Substitutions in a nanobody designed against a YdhG-like protein

The target was a YdhG-like domain-containing protein from Bacteroidota.

Target sequence: MIRAIDDFFYSKSEPVNGCLNALRAFILKFSPDINEVWRYSMPFYNNHGKRVCYIWINKKTGWPYLGIVQGNLVNHPDLIAENRSKMKILPIDPCIDLPVNTITEILNLALSI

Starting nanobody (VHH), numbered sequentially along the chain: EVQLVESGGRLVRTGGSLRLSCAASGYTFSDYSMGWFRQAPGKEREVVAAIIAIEDDTWYADSVKGRFTISRDNAKNTVYLQMNSLKPEDTAVYYCARNLVFDGPYDDPSEYDYWGQGTQVTVSS

Backbone model:
């Protein structure tokens, strides 16, 4: 039996697979109060019962991205909105190491809301 | 099994108002974002409005901002499009659609997996 969240993180080819799993691990280690759920057919990360962020893949570029649910409340130069009204994303190049300092800045801002 | 059925399209005069409905069935309605699209004769299908599964956030095309309102009733599995201050250029077949992804981009029809049959809105001068 394969859970949908396991299929999401297991079924991609490299280098995307490694990037998604590194991002997943980084988010889960960021705080002991963060929990992972499968919601809206995507992996979501809650903090104390509130949705904070999610992981998805841009279909046109193939790049993973970190989505911030309340992006309209997070002011960070590397977050982009595109056609989103509230959410913002950080695109992540799967061919290089995670931008851990940038992700840390963004998660600190998102968790302080 | 998934079905989307639009209703409410008709002929109205310029400046008039109209409310479209889209009844959804065959899936967990509240888990998905929904969009309204329109297609005028000889033109490509274009996004009008979207309502997002998270917190019912909304998005509007510039051409309809301030005039159209998308909403939904999760208890009735229905999405609405309230259209005010209608113009002749709003004449089109209007479609509701279910989004594959909840967060956008909302304007790309290829991100929508199920579509209604369409309802005709005609705005006379």
């Amino acid at each position: 039996m394969i859970r949908a969240i396991d299929d999401f993180f297991y079924s991609k080819s490299e280098p995307v697979n490694g990037c998604l799993n590194a991002l997943r691990a980084f988010i889960l280690k960021f705080s002991p109060d963060i929990n992972e759920v499968w919601r809206y057919s995507m992996p979501f990360y809650n903090n104390h019962g509130k949705r904070v962020c999610y992981i998805w893949i841009n279909k046109k570029t193939g790049w993973p991205y970190l989505g911030i649910v309340q992006g309209n409340l997070v002011n960070h130069p590397d977050l982009i909105a595109e056609n989103r009204s509230k959410m913002k994303i950080l695109p992540i190049d799967p061919c290089i190491d995670l931008p851990v300092n940038t992700i840390t800045e963004i998660l600190n801002l998102a968790l302080s809301i | 099994e998934v079905q989307l059925v639009e209703s409410g399209g008709r002929l109205v005069r310029t400046g008039g108002s109209l409310r479209l409905s889209c009844a959804a069935s065959g899936y967990t309605f509240s888990d998905y974002s929904m969009g309204w699209f329109r297609q005028a004769p000889g033109k490509e299908r274009e996004v009008v409005a979207a309502i997002i599964a998270i917190e019912d956030d909304t998005w509007y095309a510039d051409s309809v901002k301030g005039r159209f309102t998308i909403s939904r009733d999760n208890a009735k599995n229905t999405v609405y499009l309230q259209m005010n201050s209608l113009k002749p250029e709003d004449t089109a077949v209007y479609y509701c659609a279910r989004n594959l992804v909840f967060d956008g981009p909302y304007d790309d029809p290829s991100e929508y997996d199920y579509w209604g049959q369409g309802t005709q809105v005609t705005v006379s001068s």

Binding was never measured, and all structures and outcomes described here are computational predictions.

The first step introduced D31I+D57L, and versus the starting design this variant was predicted to bind worse. Binder D31 in CDR1 had formed a salt bridge with target R39. D57 in CDR2 had rested against target S85 and K86 and hydrogen-bonded to the K86 backbone. Aliphatic side chains can make neither polar interaction, but the variant could not be placed reliably on the target, and neither substitution could be blamed alone. The starting design remained the parent, the best design so far and the basis for the next step.

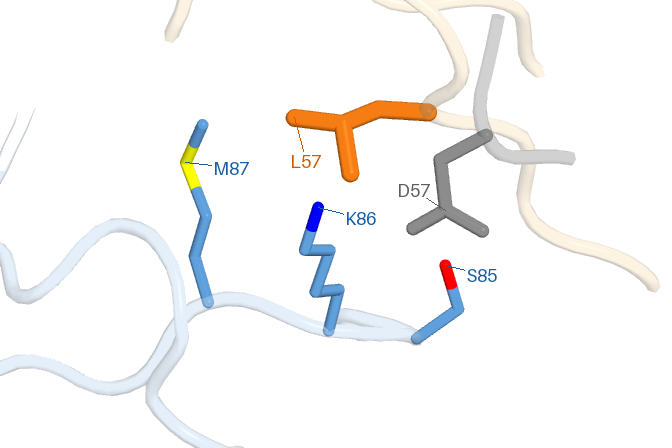
Binder D57L near target S85, K86 and M87, with the old side chain in gray, the new one in orange and target residues in blue. Dashes in these pictures mark polar contacts in a single prediction; the text counts only contacts that most of the models share.

With T58S+E111D in place, the binder appeared to outbind the parent in the prediction. In CDR2, the backbone of T58 had hydrogen-bonded to target S85, which S58 only grazed. In CDR3, E111 had lain against target K59 in a salt bridge, whereas the shorter D111 had no consistent partner. These contacts did not explain the improvement. Both substitutions were carried forward.

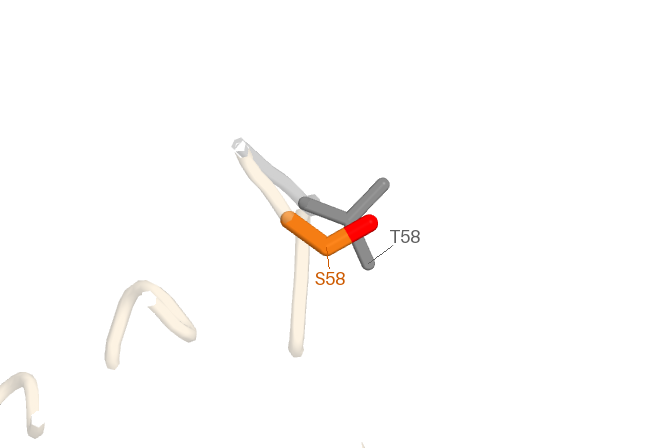
Binder T58S, with no target residue close enough to be drawn.

The predicted affinity of the I52S variant, set against the new parent, came out ahead. I52 in CDR2 had packed against target M87, and the small, polar serine hardly reached it. That hydrophobic contact was apparently dispensable, and removing bulk may have let the neighboring CDR2 residues settle more closely against the target. I52S was retained.

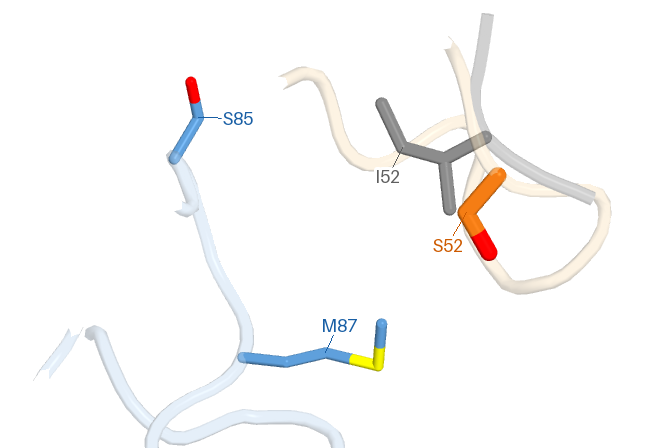
Binder I52S beside target S85 and M87.

The reversion S58T left the binder about as potent at binding as the parent, according to the model. In this background, serine and threonine made the same hydrogen bonds to target S85, including one between the two backbones. New packing appeared elsewhere, between binder I54 and target M42, binder D57 and target S85, and binder F102 and target S41, without a net benefit. The parent kept S58.

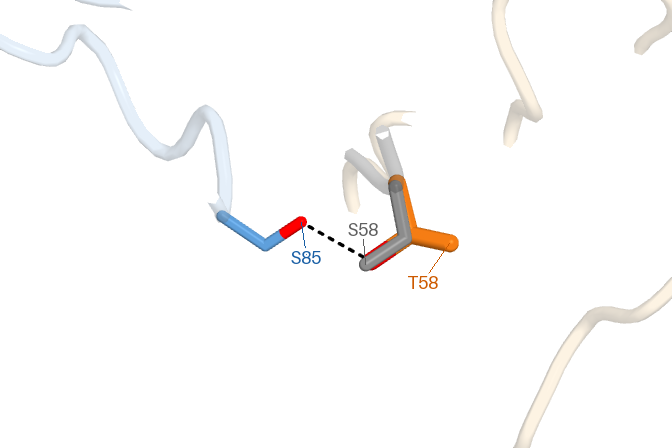
Binder S58T beside target S85.

The D103H variant underperformed the parent in predicted binding. D103 in CDR3 had hydrogen-bonded to target Y54 and Y65, packed against Y54 and formed a salt bridge with target R84. Histidine kept a bond to Y65, added one to target W56 and lay against target M42 and W56, but no longer engaged Y54 or R84. The site seemed to prefer a compact carboxylate, which can accept bonds from tyrosine hydroxyls while pairing with arginine.

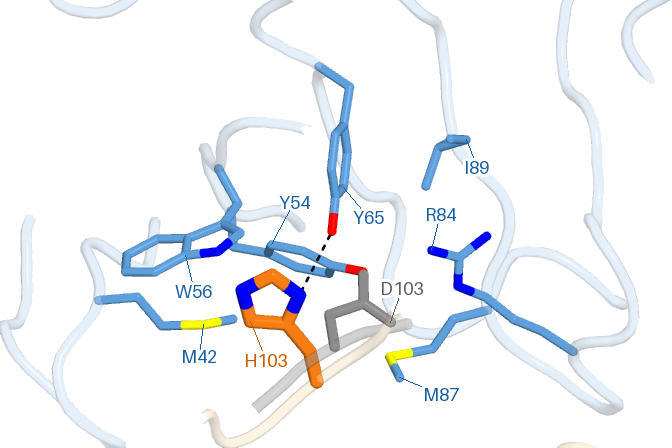
Binder D103H among target M42, Y54, W56, Y65 and R84.

Versus the parent, G104E was predicted to bind worse. This CDR3 glycine had only brushed target Y65 and R84. Glutamate packed against R84 but brought its negative charge close to target E82. Although binder D57 gained contact with target S85, hydrogen bonds were lost between binder S58 and target S85 and between binder K65 and target N83. Charge repulsion and added bulk may have disturbed the fit along this target loop.

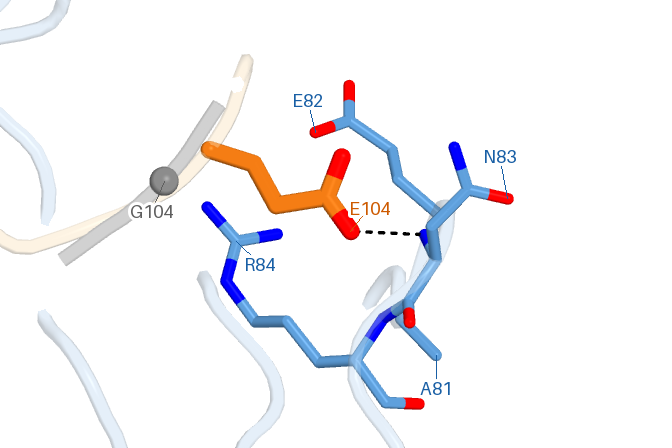
Binder G104E near target A81, E82, N83 and R84.

With D108N in place, the binder appeared to fall short of the parent in modelled affinity. D108 in CDR3 had formed a salt bridge with target K59, whereas asparagine found no lasting partner. Binder D57 again gained packing against target S85. Because asparagine is close to aspartate in size, the result pointed to the negative charge as the useful property, and D108 stayed.

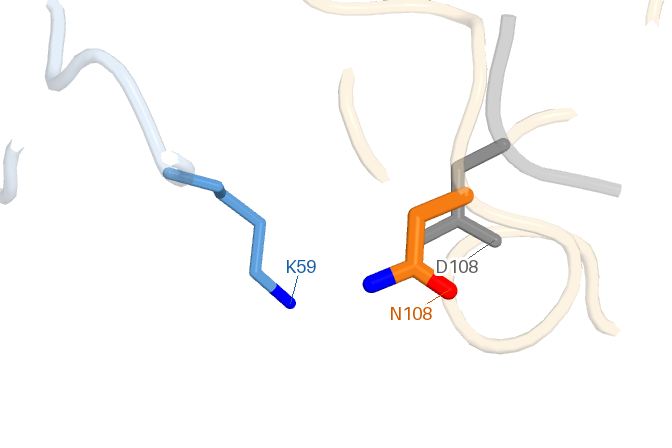
Binder D108N near target K59.

The computed affinity of the F102V variant came out far ahead of the parent's. F102 in CDR3 had packed against target Y40, while valine contacted both Y40 and M42. The hydrogen bond from binder K65 to target N83 was lost. A small, branched side chain may have fitted this hydrophobic patch more easily than an aromatic ring, although the modest change in contacts did not fully account for so large a gain. This variant became the parent.

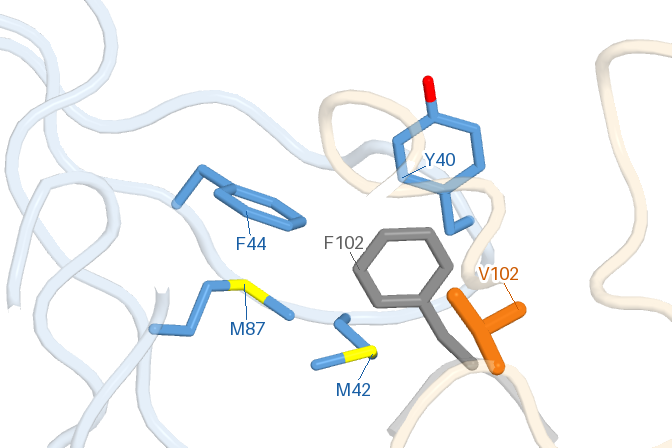
Binder F102V among target Y40, M42, F44 and M87.

E55F was predicted to render the binder far less potent at binding than the parent. E55 in CDR2 had rested on target V69 and hydrogen-bonded through its backbone to target K86. Phenylalanine contacted target V69 and Q70 but lost that bond. Binder W59 also lost its packing against target R84, and framework residues Y60 and D62 lost their hydrogen bonds to target N83, though binder D57 gained one to target S85. The ring may have displaced this whole stretch of the binder from the target loop.

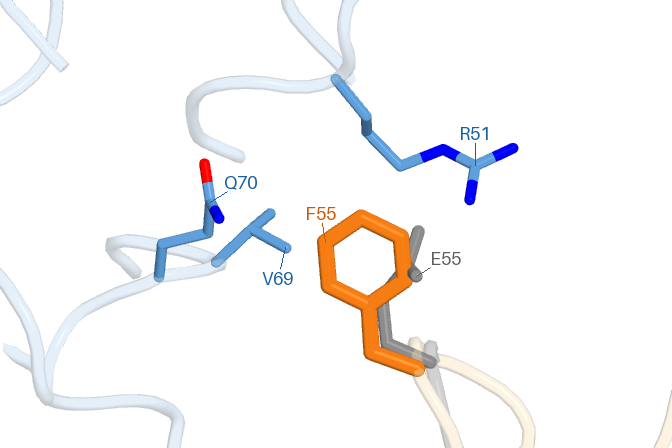
Binder E55F near target R51, V69 and Q70.

The double reversion V102F+D111E underperformed the parent by a wide margin in predicted binding. Phenylalanine touched target F44, Y54 and M87 in addition to Y40 and M42. Binder D111 by now formed a salt bridge with target K59 in the parent, whereas E111 only skimmed K59 and K60. The binder shifted on the target, bringing its L100 against target K59 and its V101 against target W56, while its E55 lost hold of target V69 and K86. More extensive hydrophobic contact therefore did not ensure a better design, though this step did not separate the two substitutions.

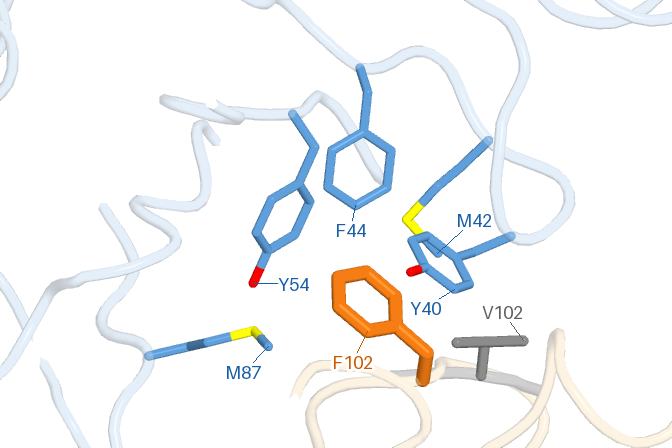
Binder V102F among target Y40, M42, F44, Y54 and M87.

Versus the parent, E55M+D103F was predicted to bind far worse. Methionine preserved the contacts of E55 with target V69 and K86. Phenylalanine at 103 lay against target M42 and Y54 but gave up the hydrogen bonds to target Y54 and Y65 and the salt bridge with target R84. Binder W59 also came away from R84. The contacts suggested position 103 as the main cause, in line with D103H, although a cost from E55M could not be excluded.

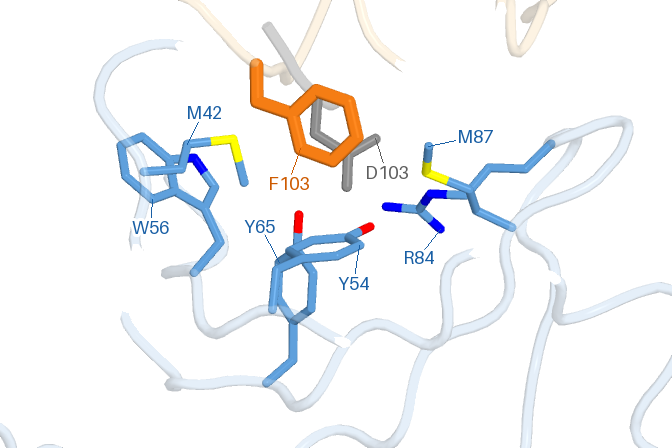
Binder D103F among target M42, Y54, W56, Y65, R84 and M87.

With D31G+D103N in place, the modelled binder appeared to bind more weakly than the parent. Glycine removed the CDR1 salt bridge with target R39 and made only glancing contact with target Y40. Asparagine at 103 still hydrogen-bonded to target Y54, bonded through its backbone to target Y65 and packed against target M42 and Y54, but lacked the salt bridge with R84. Each substitution thus removed an ion pair, and either or both could have caused the decline.

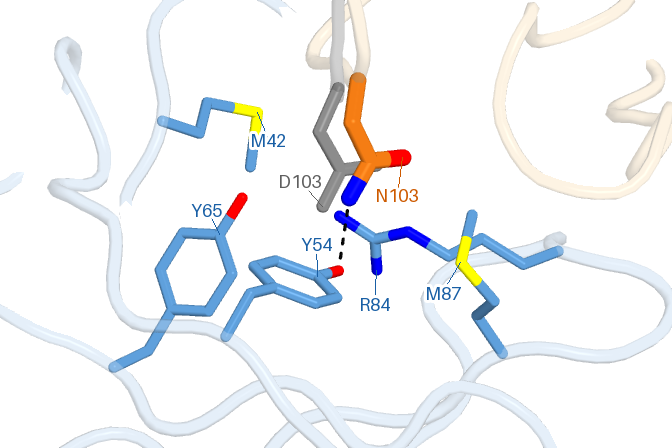
Binder D103N among target M42, Y54, Y65, R84 and M87.

The predicted affinity of the D107N variant, set against the parent, came out behind. D107 in CDR3 had formed a salt bridge with target K60. Asparagine made no persistent contact, and binder P105 also stopped packing against K60. The charge pair may have held the flexible lysine where the proline could meet it.

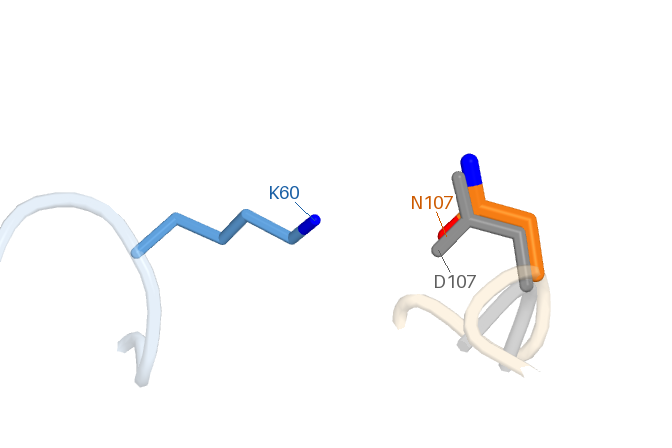
Binder D107N near target K60.

V101M+D111Q rendered the binder less potent at binding than the parent in the prediction. Methionine in CDR3 packed against target W56, which V101 had scarcely reached. Glutamine at 111 lay against target K59 and hydrogen-bonded to it, replacing the salt bridge, and binder W59 lost its packing against target R84. The neutral contact may have been a poor replacement for the ion pair, but the larger methionine could also have contributed.

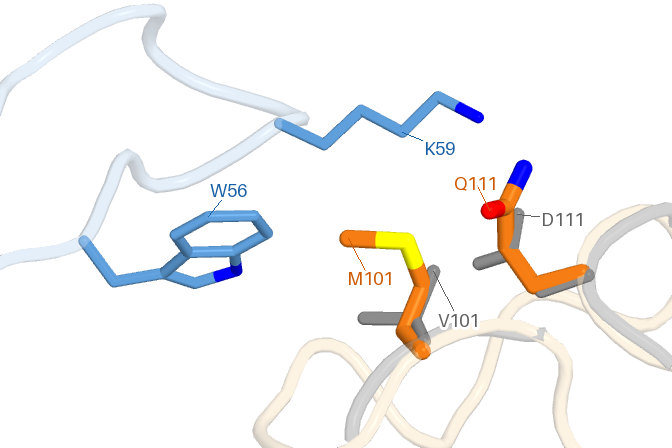
Binder V101M+D111Q near target W56 and K59.

The D107Q variant's predicted binding fell far below the parent's. Like asparagine, glutamine lost the salt bridge with target K60, found no stable alternative and left binder P105 without its contact to that lysine. The two amides together suggested that this position needed a negative charge. The contacts did not show why glutamine cost more.

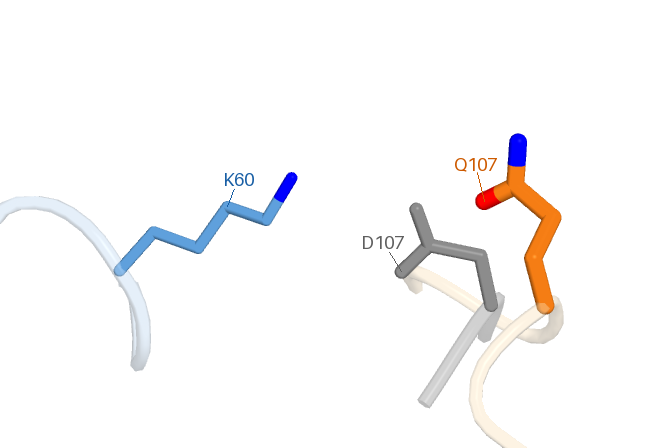
Binder D107Q near target K60.

S58T was tried again, now alongside V102, and versus this parent it was predicted to bind worse. Threonine once more preserved the hydrogen bonds to target S85. Binder D57 gained a bond to S85, while binder W59 lost its packing against target R84. Since the same substitution had earlier been neutral, any penalty from the extra methyl group probably depended on the surrounding interface.

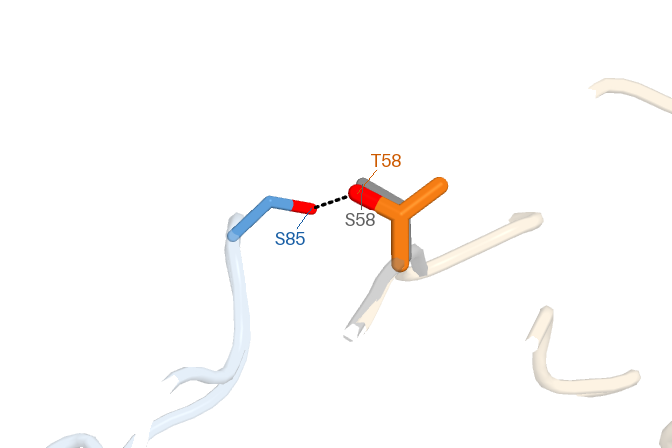
Binder S58T beside target S85.

The best design overall was the parent established at the eighth step, I52S+T58S+F102V+E111D. It was predicted to bind far better than the starting nanobody, and its interface was modelled with confidence.

Final sequence: EVQLVESGGRLVRTGGSLRLSCAASGYTFSDYSMGWFRQAPGKEREVVAAISAIEDDSWYADSVKGRFTISRDNAKNTVYLQMNSLKPEDTAVYYCARNLVVDGPYDDPSDYDYWGQGTQVTVSS

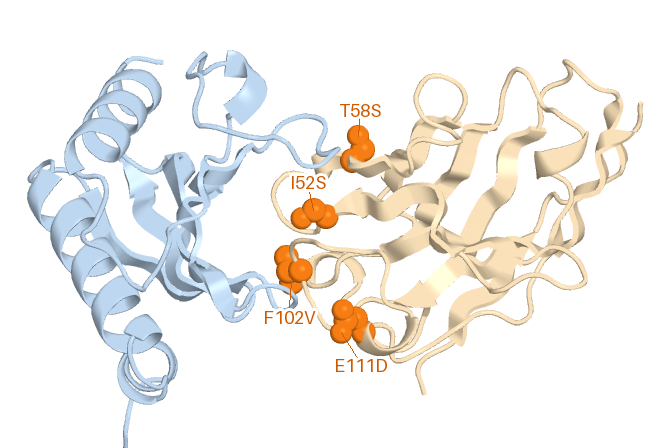
The whole final complex, with the target in pale blue, the binder in pale orange and the side chains that differ from the start as orange spheres.

Overall, the predictions favored a binder that met the target's basic residues with aspartates: D31 for target R39, D103 for target R84, D107 for target K60, and D108 and D111 for target K59. Single substitutions supported this at 103, 107 and 108, whereas the evidence at 31 and 111 came only from paired changes. Binder D103 also bonded to target Y54 and Y65, and every variant that replaced it fared worse.

At the hydrophobic patch formed by target Y40, M42, F44 and M87, the predictions favored modest bulk, with valine at binder position 102 and serine at 52, while binder A53 and I54 supplied further packing. The target loop from E82 to M87 was held largely by hydrogen bonds from binder E55, D57, S58, W59, Y60 and D62, with serine the safer choice at 58. The changes to avoid in the binder were neutralizing the CDR3 aspartates, placing phenylalanine at 55 or 102, and replacing G104 with glutamate next to target E82.